Q: The target is the NifU-like protein from Actinomycetes: MTEPEKIEQFRRTLAQDGYHLAVAESPGSVVVTITADPESCNDCLAPKAVLRGMLAPALGVPPEDIELRYPGEAGEDTEGKNT

The starting antibody Fv, numbered sequentially along each chain, is: VH: QVQLQESGPGLVKPSETLSLTCTVSGGSINRDIYLWGWIRQPPGKGLEWIGSIRHDGTTYYNPSLKSRVTISVDTSKNQFSLKMNSMTAADTAVYYCARQAFDLDEDGDDLLPSGADYWGQGTLVTVSS VL: QSALTQPPSVSGAPGQRVAISCTGSSANIGGGRLVHWYQQLPRTAPKLLIYGNSLRLSGVPDRFSGSQSGTSASLVITGLQPEDEADYFCQSWDSSLRAAVFGTGTKVTVL

Co-folded model of the target and the binder:
Amino acid sequence: MTEPEKIEQFRRTLAQDGYHLAVAESPGSVVVTITADPESCNDCLAPKAVLRGMLAPALGVPPEDIELRYPGEAGEDTEGKNT
Amino acid sequence: QVQLQESGPGLVKPSETLSLTCTVSGGSINRDIYLWGWIRQPPGKGLEWIGSIRHDGTTYYNPSLKSRVTISVDTSKNQFSLKMNSMTAADTAVYYCARQAFDLDEDGDDLLPSGADYWGQGTLVTVSS
Amino acid sequence: QSALTQPPSVSGAPGQRVAISCTGSSANIGGGRLVHWYQQLPRTAPKLLIYGNSLRLSGVPDRFSGSQSGTSASLVITGLQPEDEADYFCQSWDSSLRAAVFGTGTKVTVL
Repeated sequence: MTEPEKIEQFRRTLAQDGYHLAVAESPGSVVVTITADPESCNDCLAPKAVLRGMLAPALGVPPEDIELRYPGEAGEDTEGKNT
Repeated sequence: QVQLQESGPGLVKPSETLSLTCTVSGGSINRDIYLWGWIRQPPGKGLEWIGSIRHDGTTYYNPSLKSRVTISVDTSKNQFSLKMNSMTAADTAVYYCARQAFDLDEDGDDLLPSGADYWGQGTLVTVSS
Repeated sequence: QSALTQPPSVSGAPGQRVAISCTGSSANIGGGRLVHWYQQLPRTAPKLLIYGNSLRLSGVPDRFSGSQSGTSASLVITGLQPEDEADYFCQSWDSSLRAAVFGTGTKVTVL
């Protein structure tokens, strides 16, 4: 079960920088998708390992159970057919 | 790509104040999800966290050094700085600036400076005795 | 007296496995604080390898793995390569010291 107050703090923090966090939960996994406003820097986020580690306590899951998708990754459809 | 570079004098006299600046390029210091830290390493020895600062000026200091340390930020120059008073020979070290992640404490009210994903190259500061 | 203790050195031949322990306490690793691992090549800045106990950064070979159990953490290097010769440090948060703390460091030598 996620920590609603903690994840909302992260959501607000990212939103101030123009990044929008969408969380989809299922048994045993969590998919976190980050989208960027048009003027936001797509490659200015922390490395995925770091952001997964920061999000894990707020989501209440082990970091390895988080699938993290960054802005701009949709442009590689050959790699991301399972989005 | 984010890069950090330390600048300042390499030699400081005992009892005087060290002043270092870290210039951030390839990214903005004005981001909520990072802290900006100072870490030092005496030659041939381990690492010691000095303190960190958030872009809004909020500081986090190692309590063992807090009485002598001031960290500041200038977002308009994309820089943050370290001042350390009353330097002694024991303060001779390579000084690194770094970008840090953070964790939340158990209550979620405070930030805990955490792993550093980008580091400057380091600058040796020697304190003559 | 260090909050996180590591062996001073470990060694192995190319292709072998080495493990580096990071022994902490209930004030840090045992209190649920994350452990990070850094590689420091000679005369260079530390480089983050593992964030949050087990998460490899991009570009870090999968022969590096991290784990945590109880009050300790471990970094394992399998298939040891000559370029792995470096100093390795763990890092966590210590609630008693109210500080980020680094391990005492381990020199890995490739024979």

A: Every structure and outcome here comes from computation rather than measurement.

Q: Does methionine in place of light Leu55 favour or disfavour binding?

A: Neither, by prediction, so the starting design remains the baseline. Both hydrophobic side chains reach from CDR-L2 to the target's Ala49, Arg52 and Pro63.

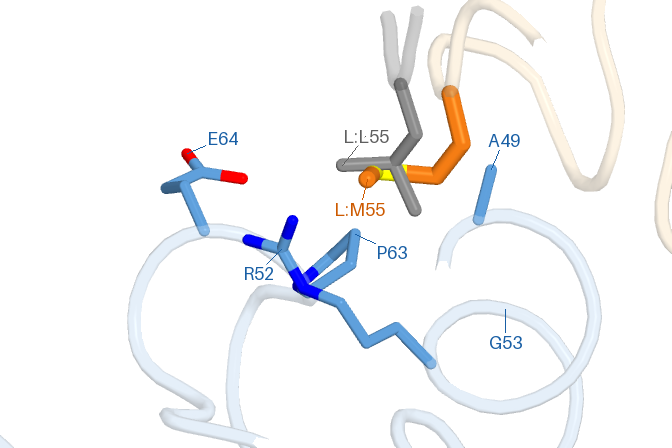
Methionine in place of light Leu55 near Ala49, Arg52 and Pro63, with the old side chain gray, the new orange and target residues blue. Each close-up shows one of several predicted models, with close polar atoms joined by dashes; the discussion ignores those that don't recur across predictions.

Q: What does tyrosine in place of heavy Asp103 do?

A: It leaves predicted binding about unchanged and is not kept. Neither residue at this CDR-H3 position steadily contacts the target.

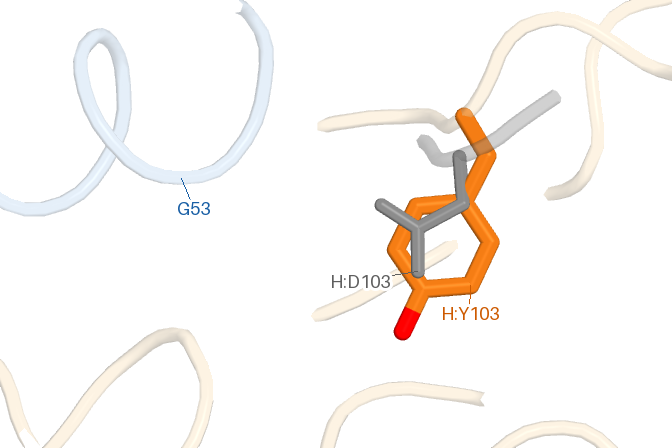
Tyrosine in place of heavy Asp103, with the target's Gly53.

Q: Is binding better with tyrosine in place of heavy Asn30?

A: No, it is predicted to be worse. The CDR-H1 asparagine only grazes the target's Asp17, and the candidate cannot be placed reliably, so the cause is unclear.

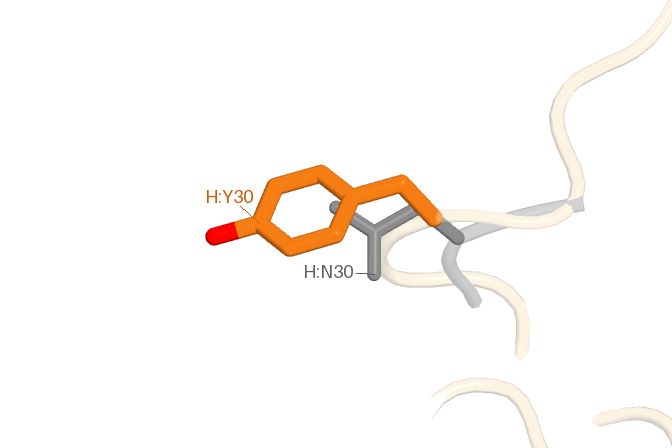
Tyrosine in place of heavy Asn30, overlaid on the baseline pose, with no target residue close enough to draw.

Q: How does leucine in place of heavy Arg31 change affinity?

A: It raises predicted affinity, and this candidate becomes the baseline. Both residues rest against the target's Asp17, though the arginine forms no salt bridge there. Leucine may keep the contact with less flexibility to lose. Elsewhere, heavy Leu104 gains the target's Phe10, while heavy Asp32 loses Thr13.

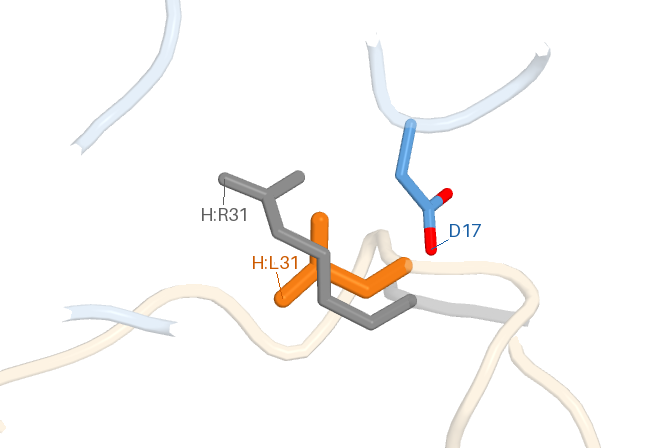
Leucine in place of heavy Arg31, beside the target's Asp17.

Q: Should arginine in place of light Tyr51 go into affinity maturation?

A: No; it severely undermines predicted binding. This framework tyrosine lies against Val50, Gly53 and Met54 on a target helix. The candidate has no dependable pose, but a flexible, charged chain plausibly suits that nonpolar patch poorly.

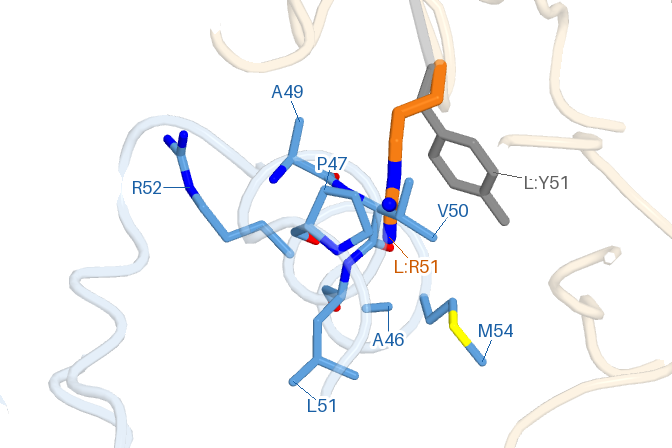
Arginine in place of light Tyr51, overlaid on the baseline pose near the target's Ala49, Val50 and Met54.

Q: With glutamate in place of heavy Asp32, does the antibody hold on as well?

A: Yes, about as well in the model, and the baseline stands. Contact with the target's Gln16 and a backbone hydrogen bond to Asp17 persist. Glutamate also touches Asp17 and avoids the close approach of like charges, without evident benefit.

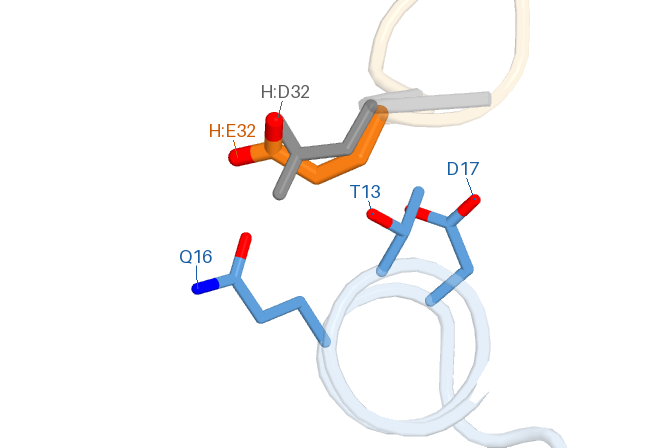
Glutamate in place of heavy Asp32, near the target's Thr13, Gln16 and Asp17.

Q: Comment on isoleucine in place of heavy Ala101, together with glutamine in place of heavy Gly108.

A: The pair disfavours predicted binding and is dropped. Isoleucine adds the target's Val50 to alanine's contact with Met54, while glutamine loses glycine's faint touch on Gln9. Other contacts shift, with light Leu57 leaving the target's Ala49. Crowding in CDR-H3 is possible, but neither swap can be singled out.

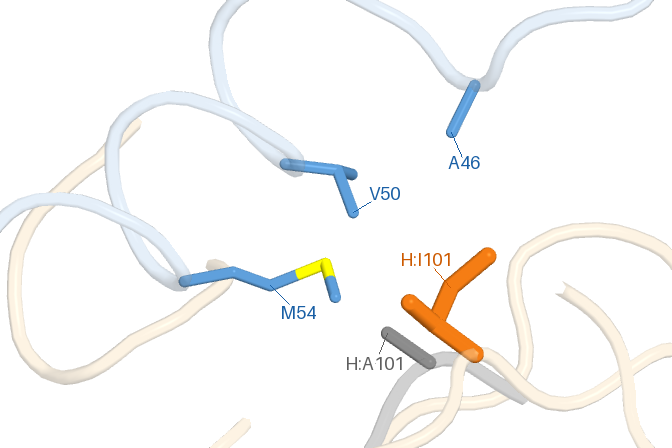
Isoleucine in place of heavy Ala101, near the target's Ala46, Val50 and Met54.

Q: Explain the effect of glutamine in place of light Leu34, with lysine in place of light Arg98.

A: Together they enhance predicted binding, and both enter the baseline. In CDR-L1, leucine merely brushes the target's Gly53, whereas glutamine's amide hydrogen-bonds to its backbone, which glycine leaves accessible. Position 98 in CDR-L3 has no lasting contact either way. The new bond is a plausible explanation, though the swaps are not separated.

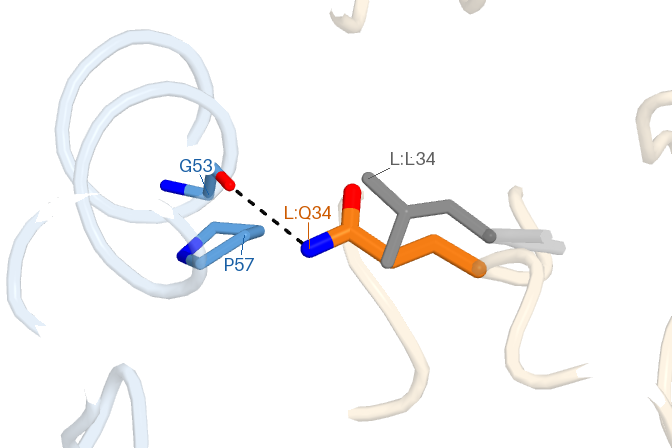
Glutamine in place of light Leu34, near the target's Gly53 and Pro57.

Q: Does it bind better with lysine in place of light Ser54 and serine in place of light Arg56?

A: No, about the same by prediction, so neither is kept. Lysine trades serine's hydrogen bond with the target's Glu64 for a salt bridge, perhaps an even exchange once water competes. Position 56 stays marginal, skimming the target's Ala49.

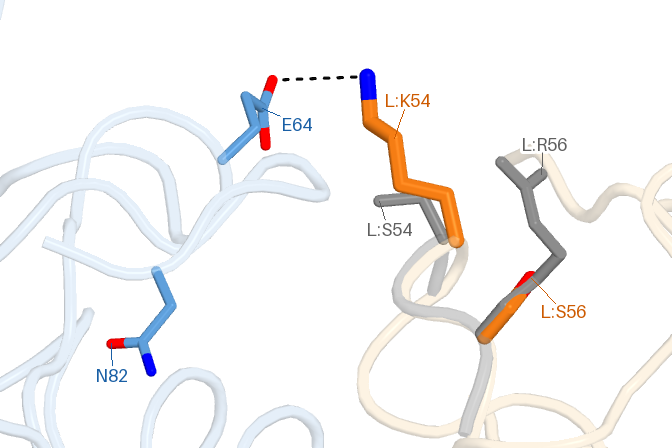
Lysine in place of light Ser54 and serine in place of light Arg56, with the target's Glu64 and Asn82.

Q: What happens to affinity with aspartate in place of heavy Leu104?

A: Predicted affinity falls. Leucine nestles against Lys6, Gln9 and Phe10 on the target's first helix, while aspartate only just reaches Lys6. The opposite charge apparently cannot repay the lost hydrophobic contact.

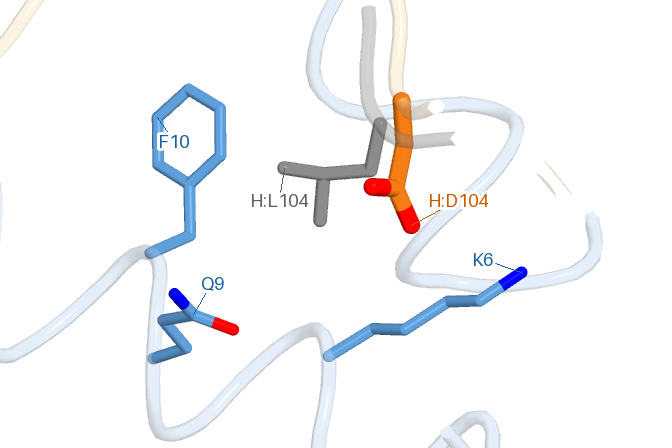
Aspartate in place of heavy Leu104, near the target's Lys6, Gln9 and Phe10.

Q: Should phenylalanine in place of heavy Tyr34 go forward?

A: Yes; it boosts predicted binding and joins the baseline. The ring stays against the target's Ala46, but the hydrogen bonds to the Cys44 and Ala46 backbone disappear. Perhaps they do not repay stripping water from the hydroxyl, or the antibody settles differently: light Gln34 gains further contact with Gly53, and light Leu55 reaches Glu64.

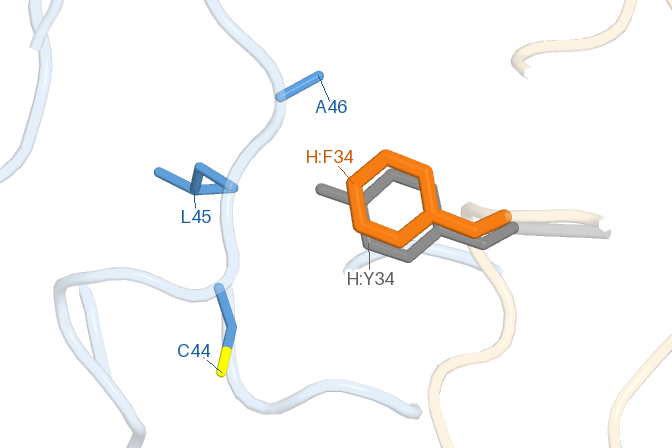
Phenylalanine in place of heavy Tyr34, beside the target's Cys44, Leu45 and Ala46.

Q: Does it hold on as well with glutamate in place of heavy Asp109 and isoleucine in place of light Tyr51?

A: No, far less well in the model. Position 109 has no stable contact before or after. Isoleucine keeps the target's Ala49 and Val50 but misses Gly53. Heavy Ile33 also loses Phe10 and Thr13, and heavy Asp117 loses Pro47. The missing ring is the likelier cause, though this pair cannot establish that.

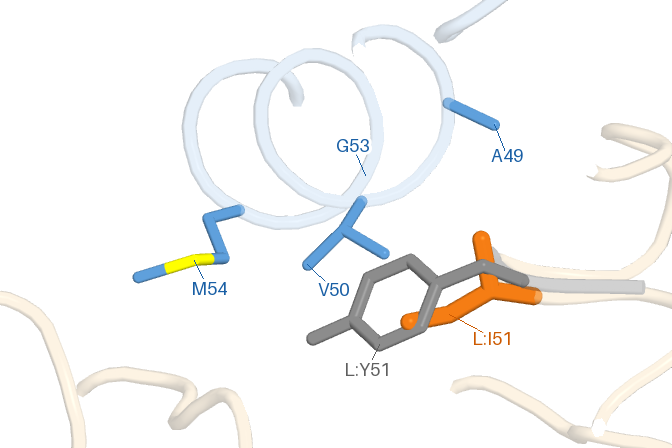
Isoleucine in place of light Tyr51, near the target's Ala49, Val50 and Gly53.

Q: Is binding favoured by valine in place of heavy Leu31, with arginine in place of light Tyr51?

A: It is strongly disfavoured in the prediction. Leucine touches the target's Asp17 and Cys44, and tyrosine covers Ala49, Val50 and Gly53, but the candidate's pose is too uncertain for comparison. The arginine alone already causes a large drop, so valine's effect is unknown.

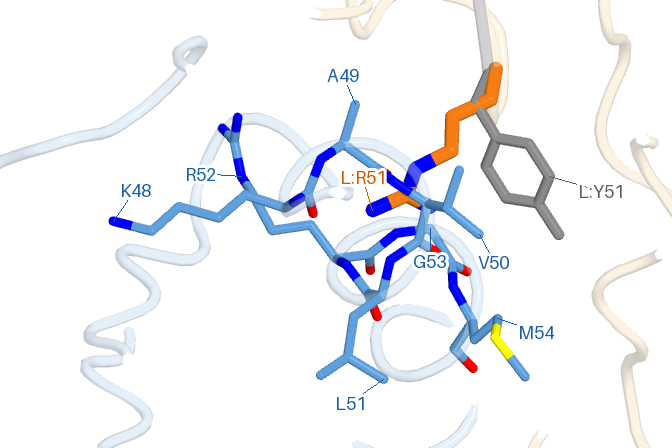
Arginine in place of light Tyr51, overlaid on the baseline pose near the target's Ala49, Val50 and Gly53.

Q: What does asparagine in place of light Tyr51 do?

A: It impairs predicted binding, so tyrosine stays. Asparagine retains the target's Ala49 and Val50 and hydrogen-bonds to the Ala49 backbone, but loses Gly53. Heavy Ile33 also comes away from Phe10 and Met54. A small amide seemingly cannot replace a broad ring lying across the helix.

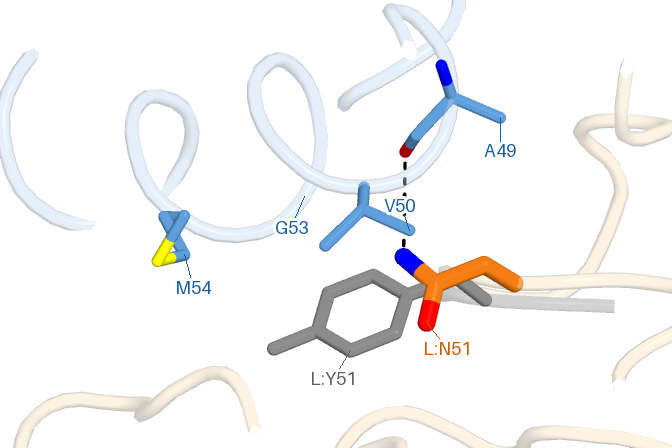
Asparagine in place of light Tyr51, near the target's Ala49, Val50 and Gly53.

Q: Is binding better with tyrosine in place of heavy Phe102?

A: No, it is computed to be about the same, and the baseline is unchanged. Either ring contacts the target's Phe10 and Met54, and the hydroxyl adds no hydrogen bond to the target.

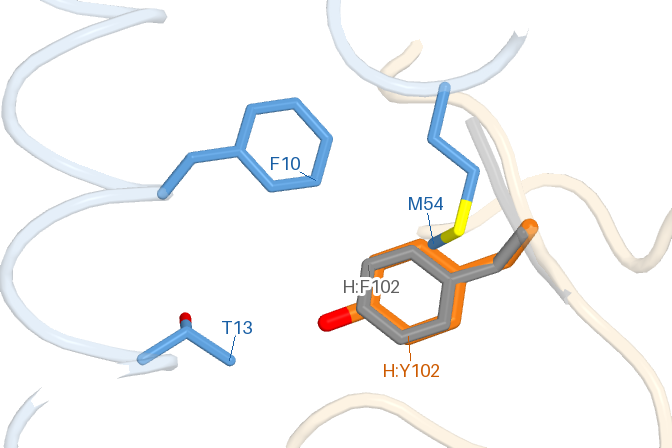
Tyrosine in place of heavy Phe102, near the target's Phe10, Thr13 and Met54.

Q: How does isoleucine in place of heavy Gly108 affect affinity?

A: Predicted affinity stays level, so glycine remains. It has only glancing contact with the target's Met1 and Gln9, and isoleucine finds no consistent partner, suggesting that this position is peripheral.

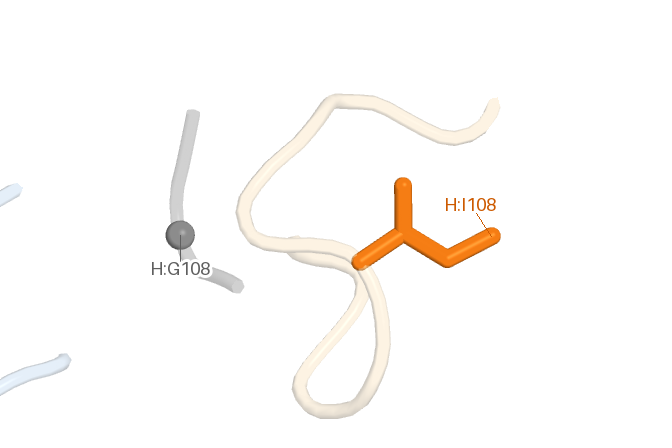
Isoleucine in place of heavy Gly108, with the old binder overlaid on the new pose and no target residue close enough to draw.

Q: Should glycine in place of heavy Asp32 go into maturation?

A: It is optional; predicted binding seems unaffected, and it is not adopted. Contacts with the target's Thr13 and Gln16 vanish, as does the like charge near Asp17, but the backbone hydrogen bond to Asp17 survives. As with glutamate, the backbone appears to matter more than the side chain.

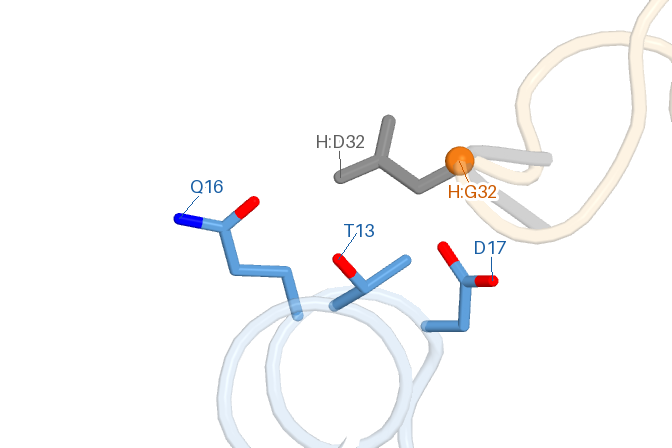
Glycine in place of heavy Asp32, near the target's Thr13, Gln16 and Asp17.

Q: Which design comes out best?

A: The baseline carrying heavy Leu31 and Phe34 with light Gln34 and Lys98. It has a confidently modelled interface and is predicted to bind far better than the start: VH: QVQLQESGPGLVKPSETLSLTCTVSGGSINLDIFLWGWIRQPPGKGLEWIGSIRHDGTTYYNPSLKSRVTISVDTSKNQFSLKMNSMTAADTAVYYCARQAFDLDEDGDDLLPSGADYWGQGTLVTVSS VL: QSALTQPPSVSGAPGQRVAISCTGSSANIGGGRQVHWYQQLPRTAPKLLIYGNSLRLSGVPDRFSGSQSGTSASLVITGLQPEDEADYFCQSWDSSLKAAVFGTGTKVTVL

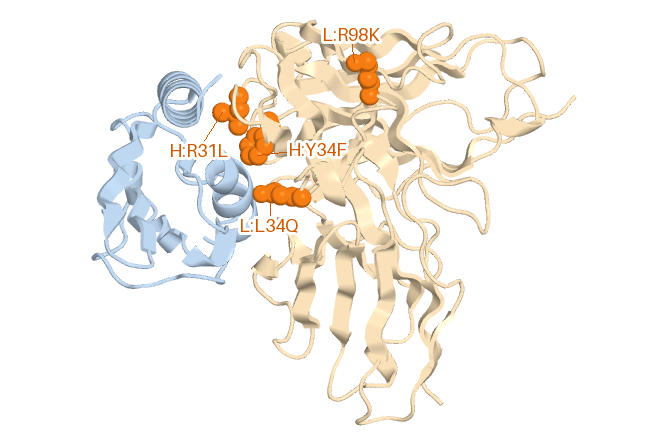
The final complex, target pale blue and binder pale orange, with side chains that differ from the start as orange spheres.

Q: What does this target want from a binder?

A: The predictions favour hydrophobic coverage of two helices. Light Tyr51 spans the target's Ala49, Val50 and Gly53, with light Leu55 or methionine alongside. Heavy Leu104 meets Lys6, Gln9 and Phe10, while heavy Ile33 and either ring tried at heavy 102 bridge Phe10 and Met54. Leucine is preferred to arginine at heavy 31, and phenylalanine to tyrosine at heavy 34.

Polar contacts in the best model include the heavy 32 and 33 backbone with Asp17, light Ser54 with Glu64, and light Gln34 with the Gly53 backbone, the last introduced alongside light Lys98.

The predictions argue against giving up the ring at light 51, putting aspartate at heavy 104 or tyrosine at heavy 30, and enlarging heavy 101 and 108 together. An added salt bridge or hydrogen bond does not by itself promise better predicted binding.